Designing a nanobody against prefoldin subunit alpha

This site on prefoldin subunit alpha poses a mixed chemical problem. A beta strand offers backbone groups for hydrogen bonding, while the surrounding loops and helices set charged side chains beside hydrophobic ones. A binder has to cover the nonpolar surface while compensating any polar group that it strips of water.

The target sequence is: MKAVYHASLANGSKAEELLKKDDQVSRGSITLVLASSLGIKEAGYFIIVDADENVLAKADQLLQDVAKRYEQGQEVLNKLQEQEQKAMEGFGSILG

The starting nanobody is: EVQLLESGGGEVQPGGSLRLSCAASGFSVGRAIMSWYRQAPGKQREWVSTILRNGLTGYAESVKGRFTISRDNAKNTLYLQMSSLRAEDTAVYYCAALKFYRYGQNLGAPENYDYWGQGTLVTVKP

Backbone model:
């Protein structure tokens, strides 16, 4: 399961730190991305957590003062996947 | 606690094959960007191959067509199938994981990876 959070510029590093320090959440995948780098009209950062649903509930609790679930999270996920694929296309001739 | 443990290295004749394994604990390999690097004596650590979280793969030019990266999520293990081995493939091979991705990071740069294994030696005889 993936959750997308939105944080202000001031709170992005704090959000990342809170997630990295937690033993449960840090077992998942955490991505930090500046919203403008995806071409989305938002200030600040998106934080993407990929983990089991019970771990995402913990992430919600850890982030409650620094970030919010983003309503258009699927748009963020789609744009990030497109850019990760483009980044890999430059590495070699074999793509999966 | 995250741990990566490589195995499967050894000696092989030119043209031979080996399969390297990297057993992971403390995270799911399917949820991380996973890479193989290698380091020959007296040289810098060199990117070999990467598998993205969505399953897309990439290879260094020097190994493309000869090496295949894969993963088995049930065994939580990353693999590197090496074939048509050459003397210049002799190196210590390292597994690396990136769980804390910052968008825009260079995936070929070893300093961006969060965790590393201890390495497994592959020797291809002259």
């Amino acid at each position: 399961m993936k959750a997308v959070y939105h944080a202000s510029l001031a709170n992005g590093s704090k959000a990342e730190e809170l997630l990295k320090k937690d033993d449960q959440v840090s077992r998942g995948s955490i991505t930090l991305v500046l919203a403008s780098s995806l071409g989305i009209k938002e200030a600040g950062y998106f934080i993407i957590v990929d983990a089991d649903e019970n771990v995402l509930a913990k992430a919600d609790q850890l982030l409650q003062d620094v970030a919010k679930r983003y309503e258009q999270g699927q748009e963020v996920l789609n744009k990030l996947q497109e850019q990760e694929q483009k980044a890999m296309e430059g590495f070699g001739s074999i793509l999966g | 606690e995250v741990q990566l443990l490589e195995s499967g290295g050894g000696e092989v004749q030119p043209g031979g094959s080996l399969r390297l394994s990297c057993a992971a604990s403390g995270f799911s390999v399917g949820r991380a960007i996973m890479s193989w690097y290698r380091q020959a004596p007296g040289k810098q650590r060199e990117w070999v191959s990467t598998i993205l979280r969505n399953g897309l793969t990439g290879y260094a030019e020097s190994v493309k067509g000869r090496f295949t990266i894969s993963r088995d999520n049930a065994k939580n293990t990353l693999y590197l199938q090496m074939s048509s081995l050459r003397a210049e493939d002799t190196a210590v091979y390292y597994c690396a994981a990136l769980k804390f991705y910052r968008y825009g990071q260079n995936l070929g740069a070893p300093e961006n990876y969060d965790y590393w294994g201890q390495g497994t030696l592959v020797t291809v005889k002259p």

Residues are numbered sequentially along each chain, not by an antibody scheme. Every structure and outcome here is computed, and none has been measured.

At the start, the binder's CDR3 pairs with the strand through backbone hydrogen bonds from K99, Y101 and Y103 to target I30 and L32. In CDR1, R31 forms salt bridges with target D50 and D52, while CDR2 meets the helix carrying target E84 and M88. Each step makes substitutions in the binder and is compared with the best design so far.

Step 1, F27K+R31K+T57V, is predicted to destabilize the complex. Binder F27 and T57 only graze the target, whereas R31 lies against target D50 and A51 in addition to making its salt bridges. Lysine keeps the charge but lacks arginine's flat guanidinium group, which pairs well with carboxylates. That may explain the loss, although the variant cannot be placed reliably enough to tell.

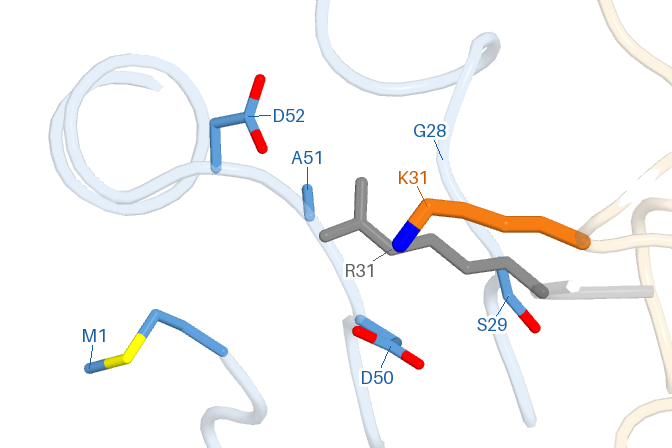
R31K near target S29, D50, A51 and D52, with the old side chain gray, the new one orange and target residues blue. In every panel, a dashed line is a polar contact in that particular model; only those that persist from model to model count as bonds in the text.

In step 2, R31Q+L52V also lowers predicted stability. Glutamine has no charge to offer target D50 and D52, and valine has less reach than the leucine that rests on target M88. The new arrangement is uncertain, and either substitution could be responsible.

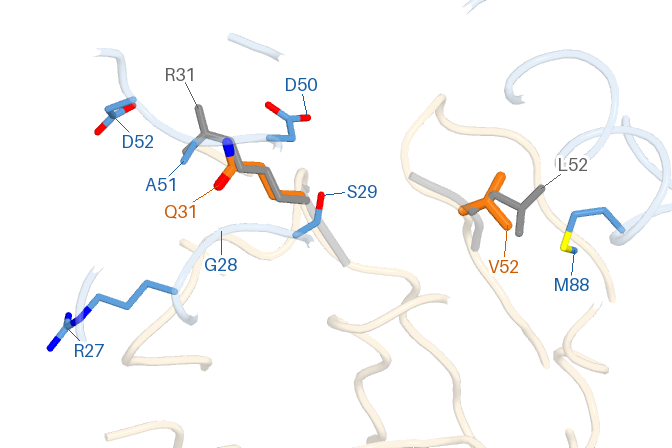
R31Q and L52V with target S29, D50, D52 and M88.

Step 3 combines R31K+L52V+L107R, and the prediction is again destabilization. Besides altering the partners of the target's aspartates and M88, it puts a charge where binder L107 brushes target F91. No dependable binding geometry emerges. Replacement of R31 is the common thread so far, though never an isolated one.

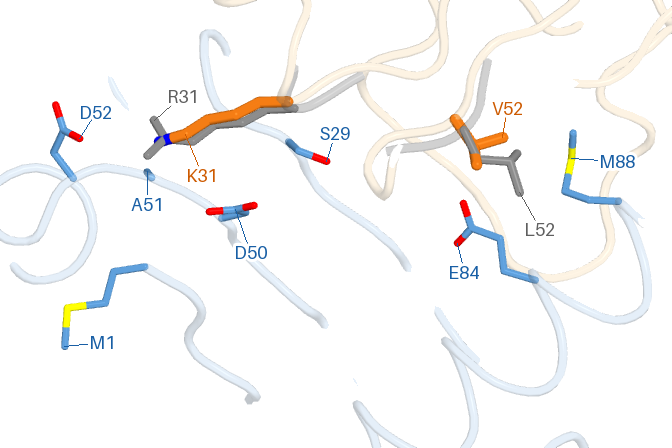
R31K and L52V with target D50, D52, E84 and M88.

With G26Y+G55V, step 4 leaves predicted stability about the same. The new tyrosine lies against target R27, which glycine hardly reaches, while binder position 55 makes no lasting contact before or after. Elsewhere, binder Y103 loses its contact with target L80. An added contact need not yield a net gain, and the starting design stays.

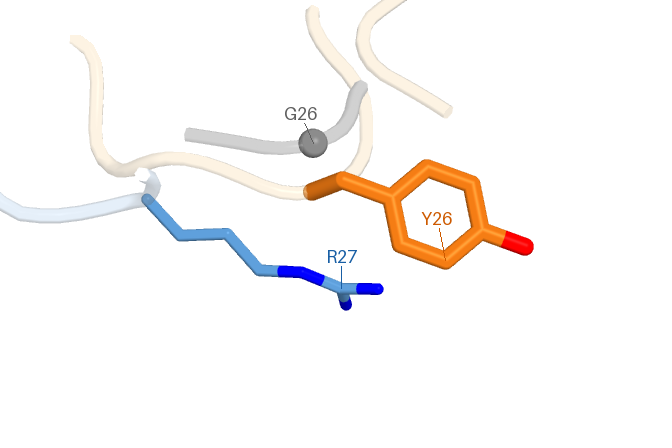
G26Y beside target R27.

Step 5, L52Y+F100Q+Y103L, is expected to destabilize the complex. Binder F100 originally sits against target K20, S26 and I30, and Y103 against target V33, S37, L80 and Q83. Removing both rings plausibly weakens the packing around the paired strand. However, the variant's placement is unresolved, and the larger residue beside target M88 may also contribute.

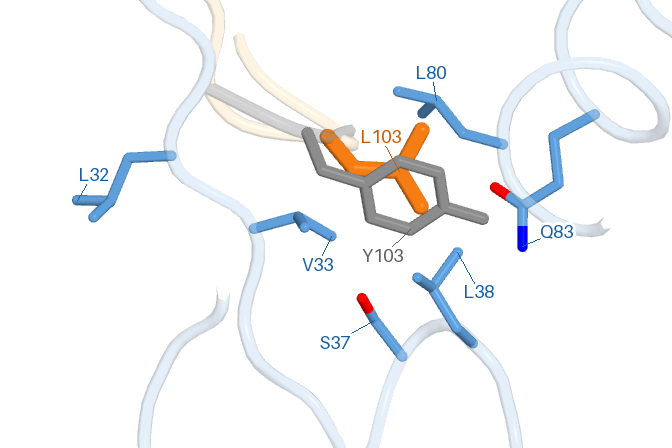
Y103L among target V33, S37, L80 and Q83.

Step 6 introduces L52H+R102Q, with no appreciable change in predicted stability. Histidine gives up leucine's contact with target M88 and only skims target E84. Glutamine still rests on target L32 but loses the salt bridge to target E16. Neither lost interaction seems essential here, but the pair is not carried forward.

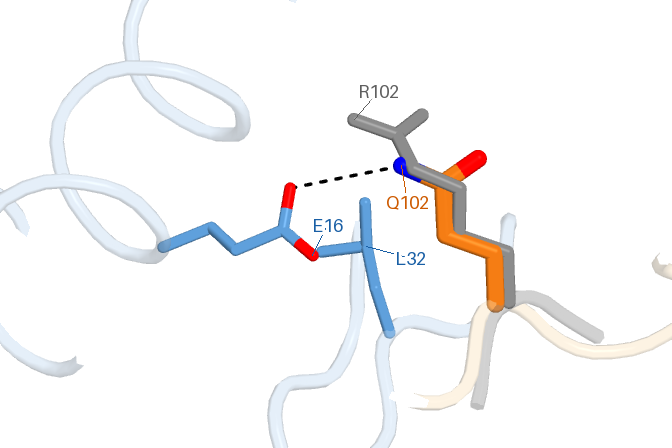
R102Q beside target E16 and L32.

In step 7, N54Y+K99L is predicted to stabilize the complex greatly. Where asparagine scarcely reaches target Q81, tyrosine lies against both Q81 and E84. Leucine loses lysine's hydrogen bond to the backbone of target S26 but preserves the backbone pairing with target I30. Nearby, binder F100 takes over from R102 against target L32, and binder Y101 loses its packing against target T31. Broader coverage of the helix and one less charge to desolvate could both help, but their shares cannot be separated. This becomes the best design so far.

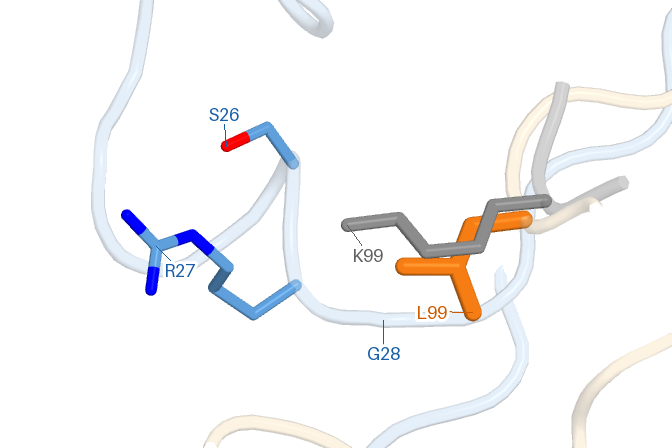
K99L beside target S26, R27 and G28.

Step 8, L99Y+R102L, brings a large predicted destabilization. Tyrosine may be too bulky where binder L99 pairs with target I30, and leucine cannot reproduce the salt bridge from binder R102 to target E16. Losing that bridge is tolerated in step 6, which suggests trouble with the new side chains themselves, though there is no trustworthy pose to check.

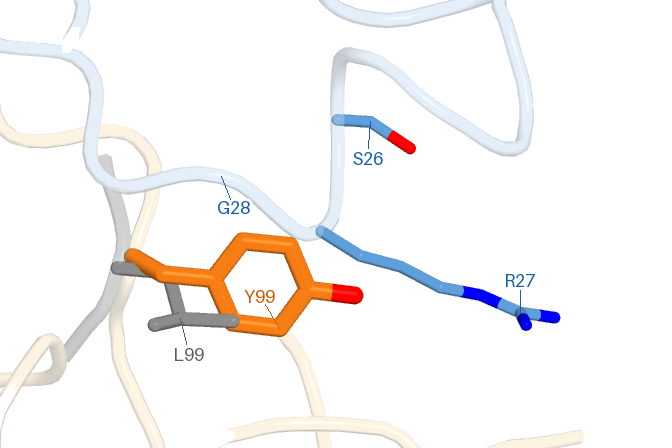
L99Y beside target S26, R27 and G28.

For step 9, R102K+Y115R, the prediction is essentially neutral. Lysine keeps the salt bridge to target E16, remains near the like charge of target K20, and adds contact with target L32. Binder position 115 has no steady partner on the target in either form. The chemistry is largely conserved, and the step 7 design stays.

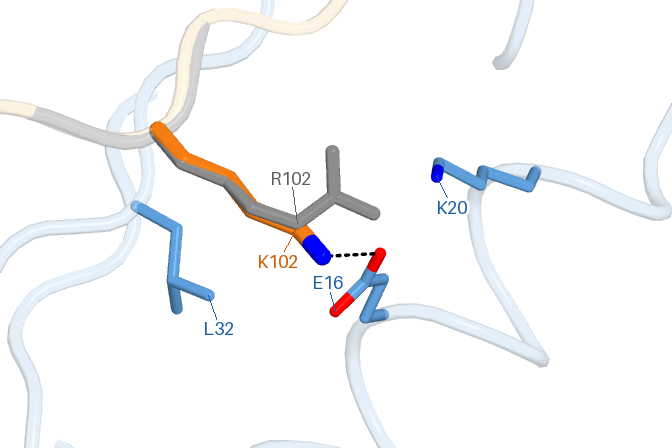
R102K with target E16, K20 and L32.

Step 10 makes Y54N+L99K+Y103L and is predicted to destabilize the complex strongly. The first two substitutions undo step 7, removing the ring from target Q81 and E84 and restoring the hydrogen bond to target S26. Binder L103 keeps its backbone pairing and touches target V33, L38 and Q83, but loses target S37, L80 and the hydrogen bond to Q83. The reversions alone could account for the drop, so leucine's own cost is unclear.

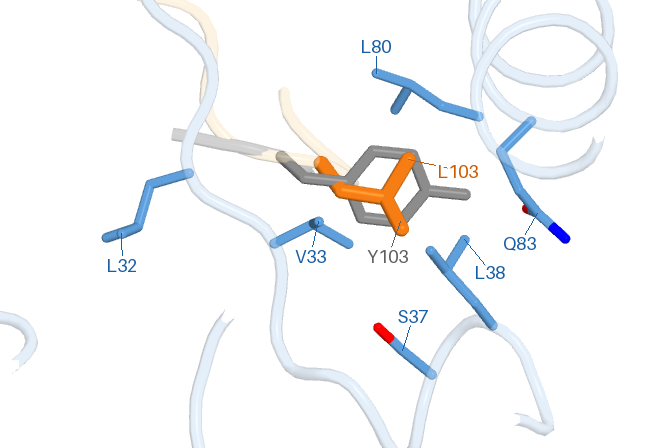
Y103L with target L32, V33, L38, L80 and Q83.

T50E+R53S, in step 11, sharply destabilizes the modelled complex. Glutamate puts a charge where binder T50 meets the nonpolar ring of target F91. Serine is too short to reproduce arginine's hydrogen bonds to target S29 and T31 or its reach to target E84, and it cannot form a salt bridge. Either change could be costly, and the variant has no well-defined placement to distinguish them.

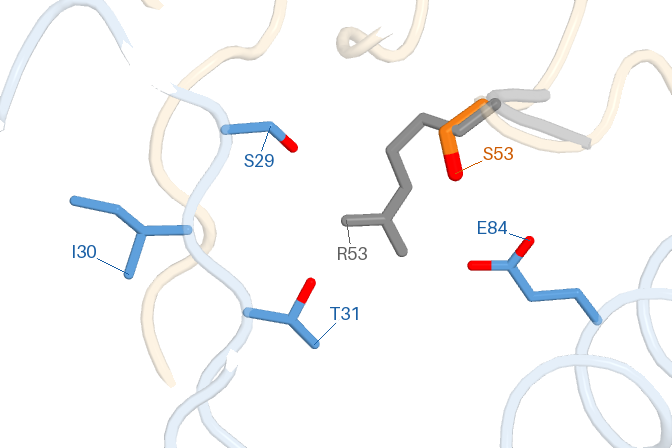
R53S, with the variant laid onto the earlier design's pose, near target S29, T31 and E84.

Step 12, T50L+L52F, makes little difference to predicted stability. Phenylalanine covers target E84 and M88 just as leucine does. Binder L50 trades threonine's contact with target F91 for glancing ones with target M88 and L95, and binder W47 parts from target G92. Extra hydrophobic bulk appears tolerated but unrewarded, and it is not kept.

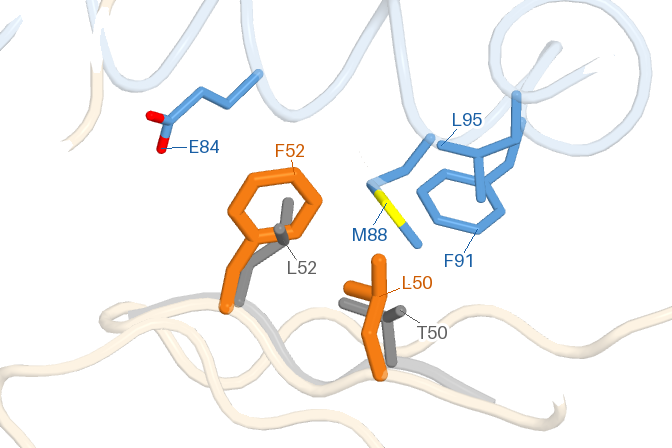
L52F and T50L with target E84, M88, F91 and L95.

Step 13 applies R53S+Y103F+G108R, which is predicted to stabilize the complex. Serine gives up all of arginine's steady contacts. Binder F103 retains the backbone bond to target L32 and lies against target V33, L80 and E84, without the hydroxyl that could bond to target Q83. Binder R108 and L107 settle against target L95, while contacts with target F91 and G92 are lost. Better nonpolar packing may outweigh the lost polar bonds, but no single substitution can be credited. Since R53S is accommodated here, T50E becomes the likelier cause in step 11. All three substitutions join the best design so far.

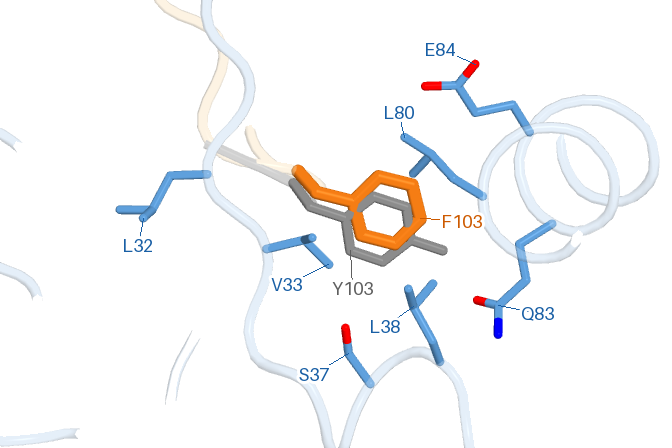
Y103F among target L32, V33, L80, Q83 and E84.

In step 14, R31E+Y54L is computed to be strongly destabilizing. Glutamate would face target D50 and D52 with a repelling charge. Leucine removes a ring that lies against target Q81 and E84, along with a hydrogen bond that binder Y54 now makes to target K2. Both explanations are inferences from the old contacts, since the variant's binding mode is uncertain.

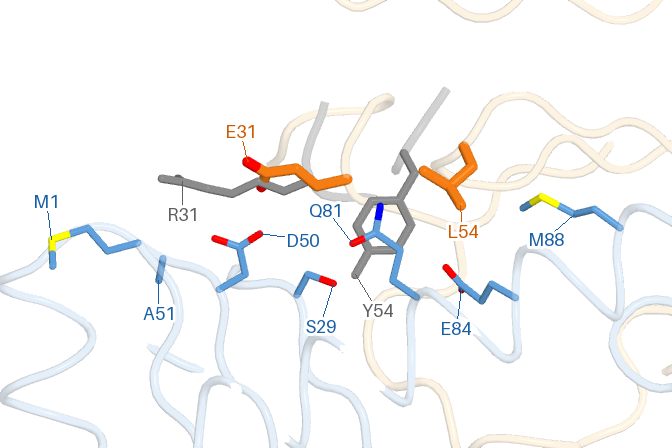
R31E and Y54L with target D50, A51, Q81 and E84.

Step 15, F27Y+Y101F, also gives a large predicted destabilization. One ring gains a hydroxyl and the other loses one, yet the binder can no longer be positioned with confidence. Binder F27 only grazes target R27, and Y101 bonds to target I30 and L32 through backbone atoms that phenylalanine shares. The contacts do not explain this result.

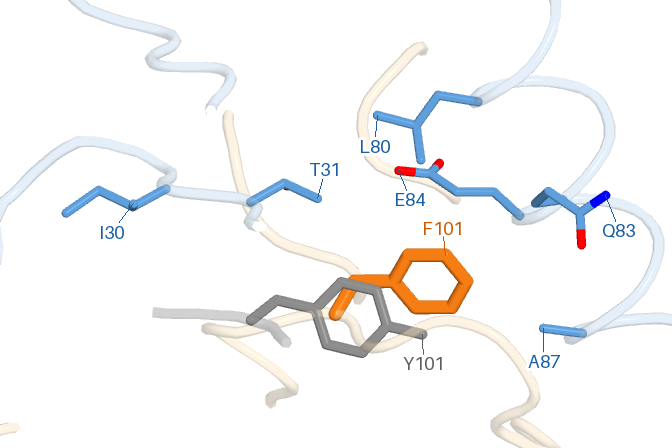
Y101F near target I30, T31, L80, Q83 and E84.

With Y59F+F103I, step 16 is predicted to destabilize the complex markedly. Binder F59 makes only faint contacts with the target's tail, from S93 to G96. Binder I103 keeps the backbone pairing and contact with target V33 and L80, but exchanges target E84 for T31, and binder L107 leaves target L95. A beta-branched side chain may fill this space less well than a flat ring, although Y59F could share the blame.

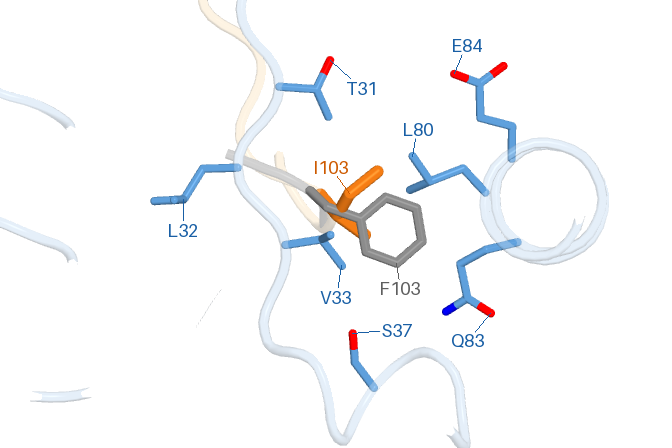
F103I among target T31, V33, L80 and E84.

Step 17 makes R31Y+G58N+F103L, and predicted stability falls steeply. Tyrosine cannot form salt bridges with target D50 and D52, leucine removes the ring beside target V33 and L80, and asparagine replaces a glycine with no lasting target contact. The resulting geometry is unreliable, but the outcome agrees with earlier losses involving binder positions 31 and 103.

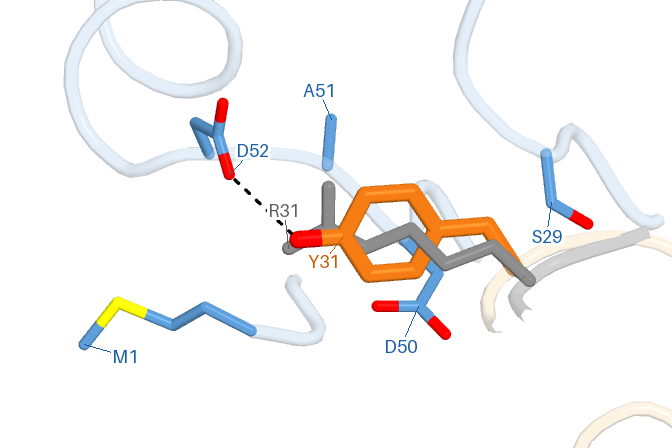
R31Y near target S29, D50, A51 and D52.

R31M+G58V, in step 18, is expected to destabilize the complex greatly. Methionine preserves the backbone hydrogen bond to target S29 and the packing against target D50 and A51, but the salt bridges disappear. Binder V58 gains contact with target M88, and binder Y101 with target T31. Because packing survives, the missing charge is a likely cause, though replacing glycine with valine might also strain the backbone.

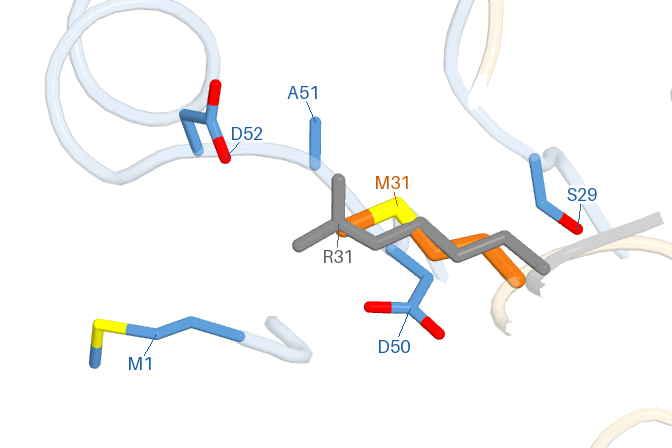
R31M near target S29, D50, A51 and D52.

Step 19, Y54E+G58A+L99K, leaves predicted stability roughly unchanged. Glutamate gives up tyrosine's packing against the helix but forms a salt bridge with target K2. Alanine reaches target M88, and lysine regains the hydrogen bond to target S26. Binder F103 also touches target S37, Y101 touches target T31, and L107 pairs its backbone with target I94. Gains may offset losses, so neither Y54 nor L99 appears indispensable to the binder. The substitutions are not kept.

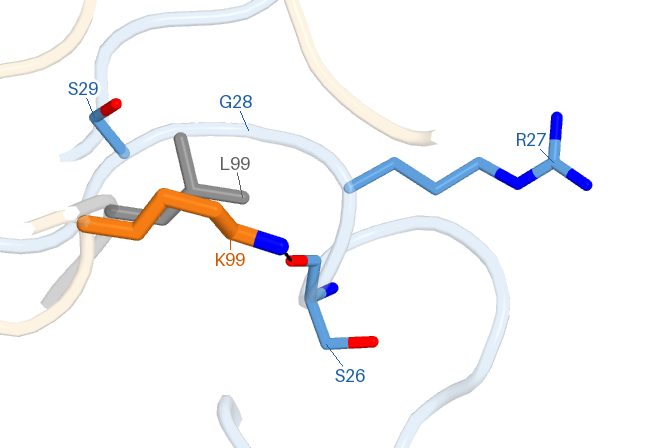
L99K beside target S26, R27, G28 and S29.

The best design overall comes from step 13 and carries R53S+N54Y+K99L+Y103F+G108R. It is predicted to form a far more stable complex than the starting nanobody, with moderate confidence in the modelled interface.

Its sequence is: EVQLLESGGGEVQPGGSLRLSCAASGFSVGRAIMSWYRQAPGKQREWVSTILSYGLTGYAESVKGRFTISRDNAKNTLYLQMSSLRAEDTAVYYCAALLFYRFGQNLRAPENYDYWGQGTLVTVKP

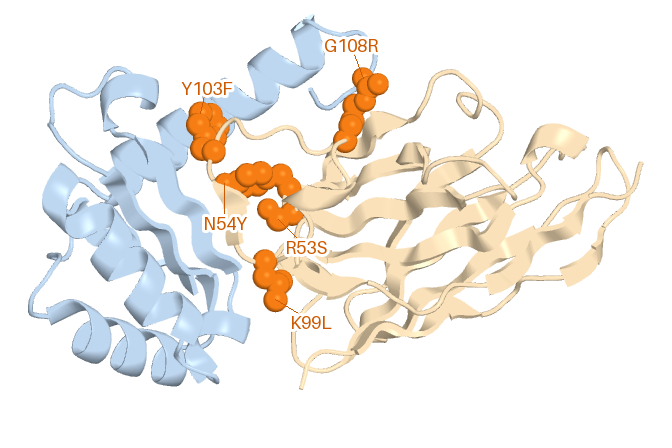
The whole final complex, with the target pale blue, the binder pale orange and side chains that differ from the start as orange spheres.

For this target, the predictions favor a CDR3 whose backbone at positions 99, 101 and 103 pairs with target I30 and L32, supported by aromatic side chains at 100, 101 and 103. They also favor arginine at binder position 31, facing target D50 and D52. Every variant that replaces it fares worse, even with lysine, although each carries other substitutions too.

Around this core there is more freedom. Binder position 54 can offer tyrosine to target K2, Q81 and E84, or, alongside other changes, glutamate to K2. Position 99 accommodates leucine or lysine, position 102 arginine, lysine or glutamine, and position 52 leucine, phenylalanine or histidine. In the best design, binder W47, T50, L107 and R108 gather around target L95, and position 53 needs no arginine.

The predictions argue against an aliphatic residue at binder position 103 and, more tentatively, against glutamate at 50 and the pairs L99Y+R102L and F27Y+Y101F. They favor keeping the paired strand, its aromatic packing and the arginine at the acidic loop while varying the surrounding contacts.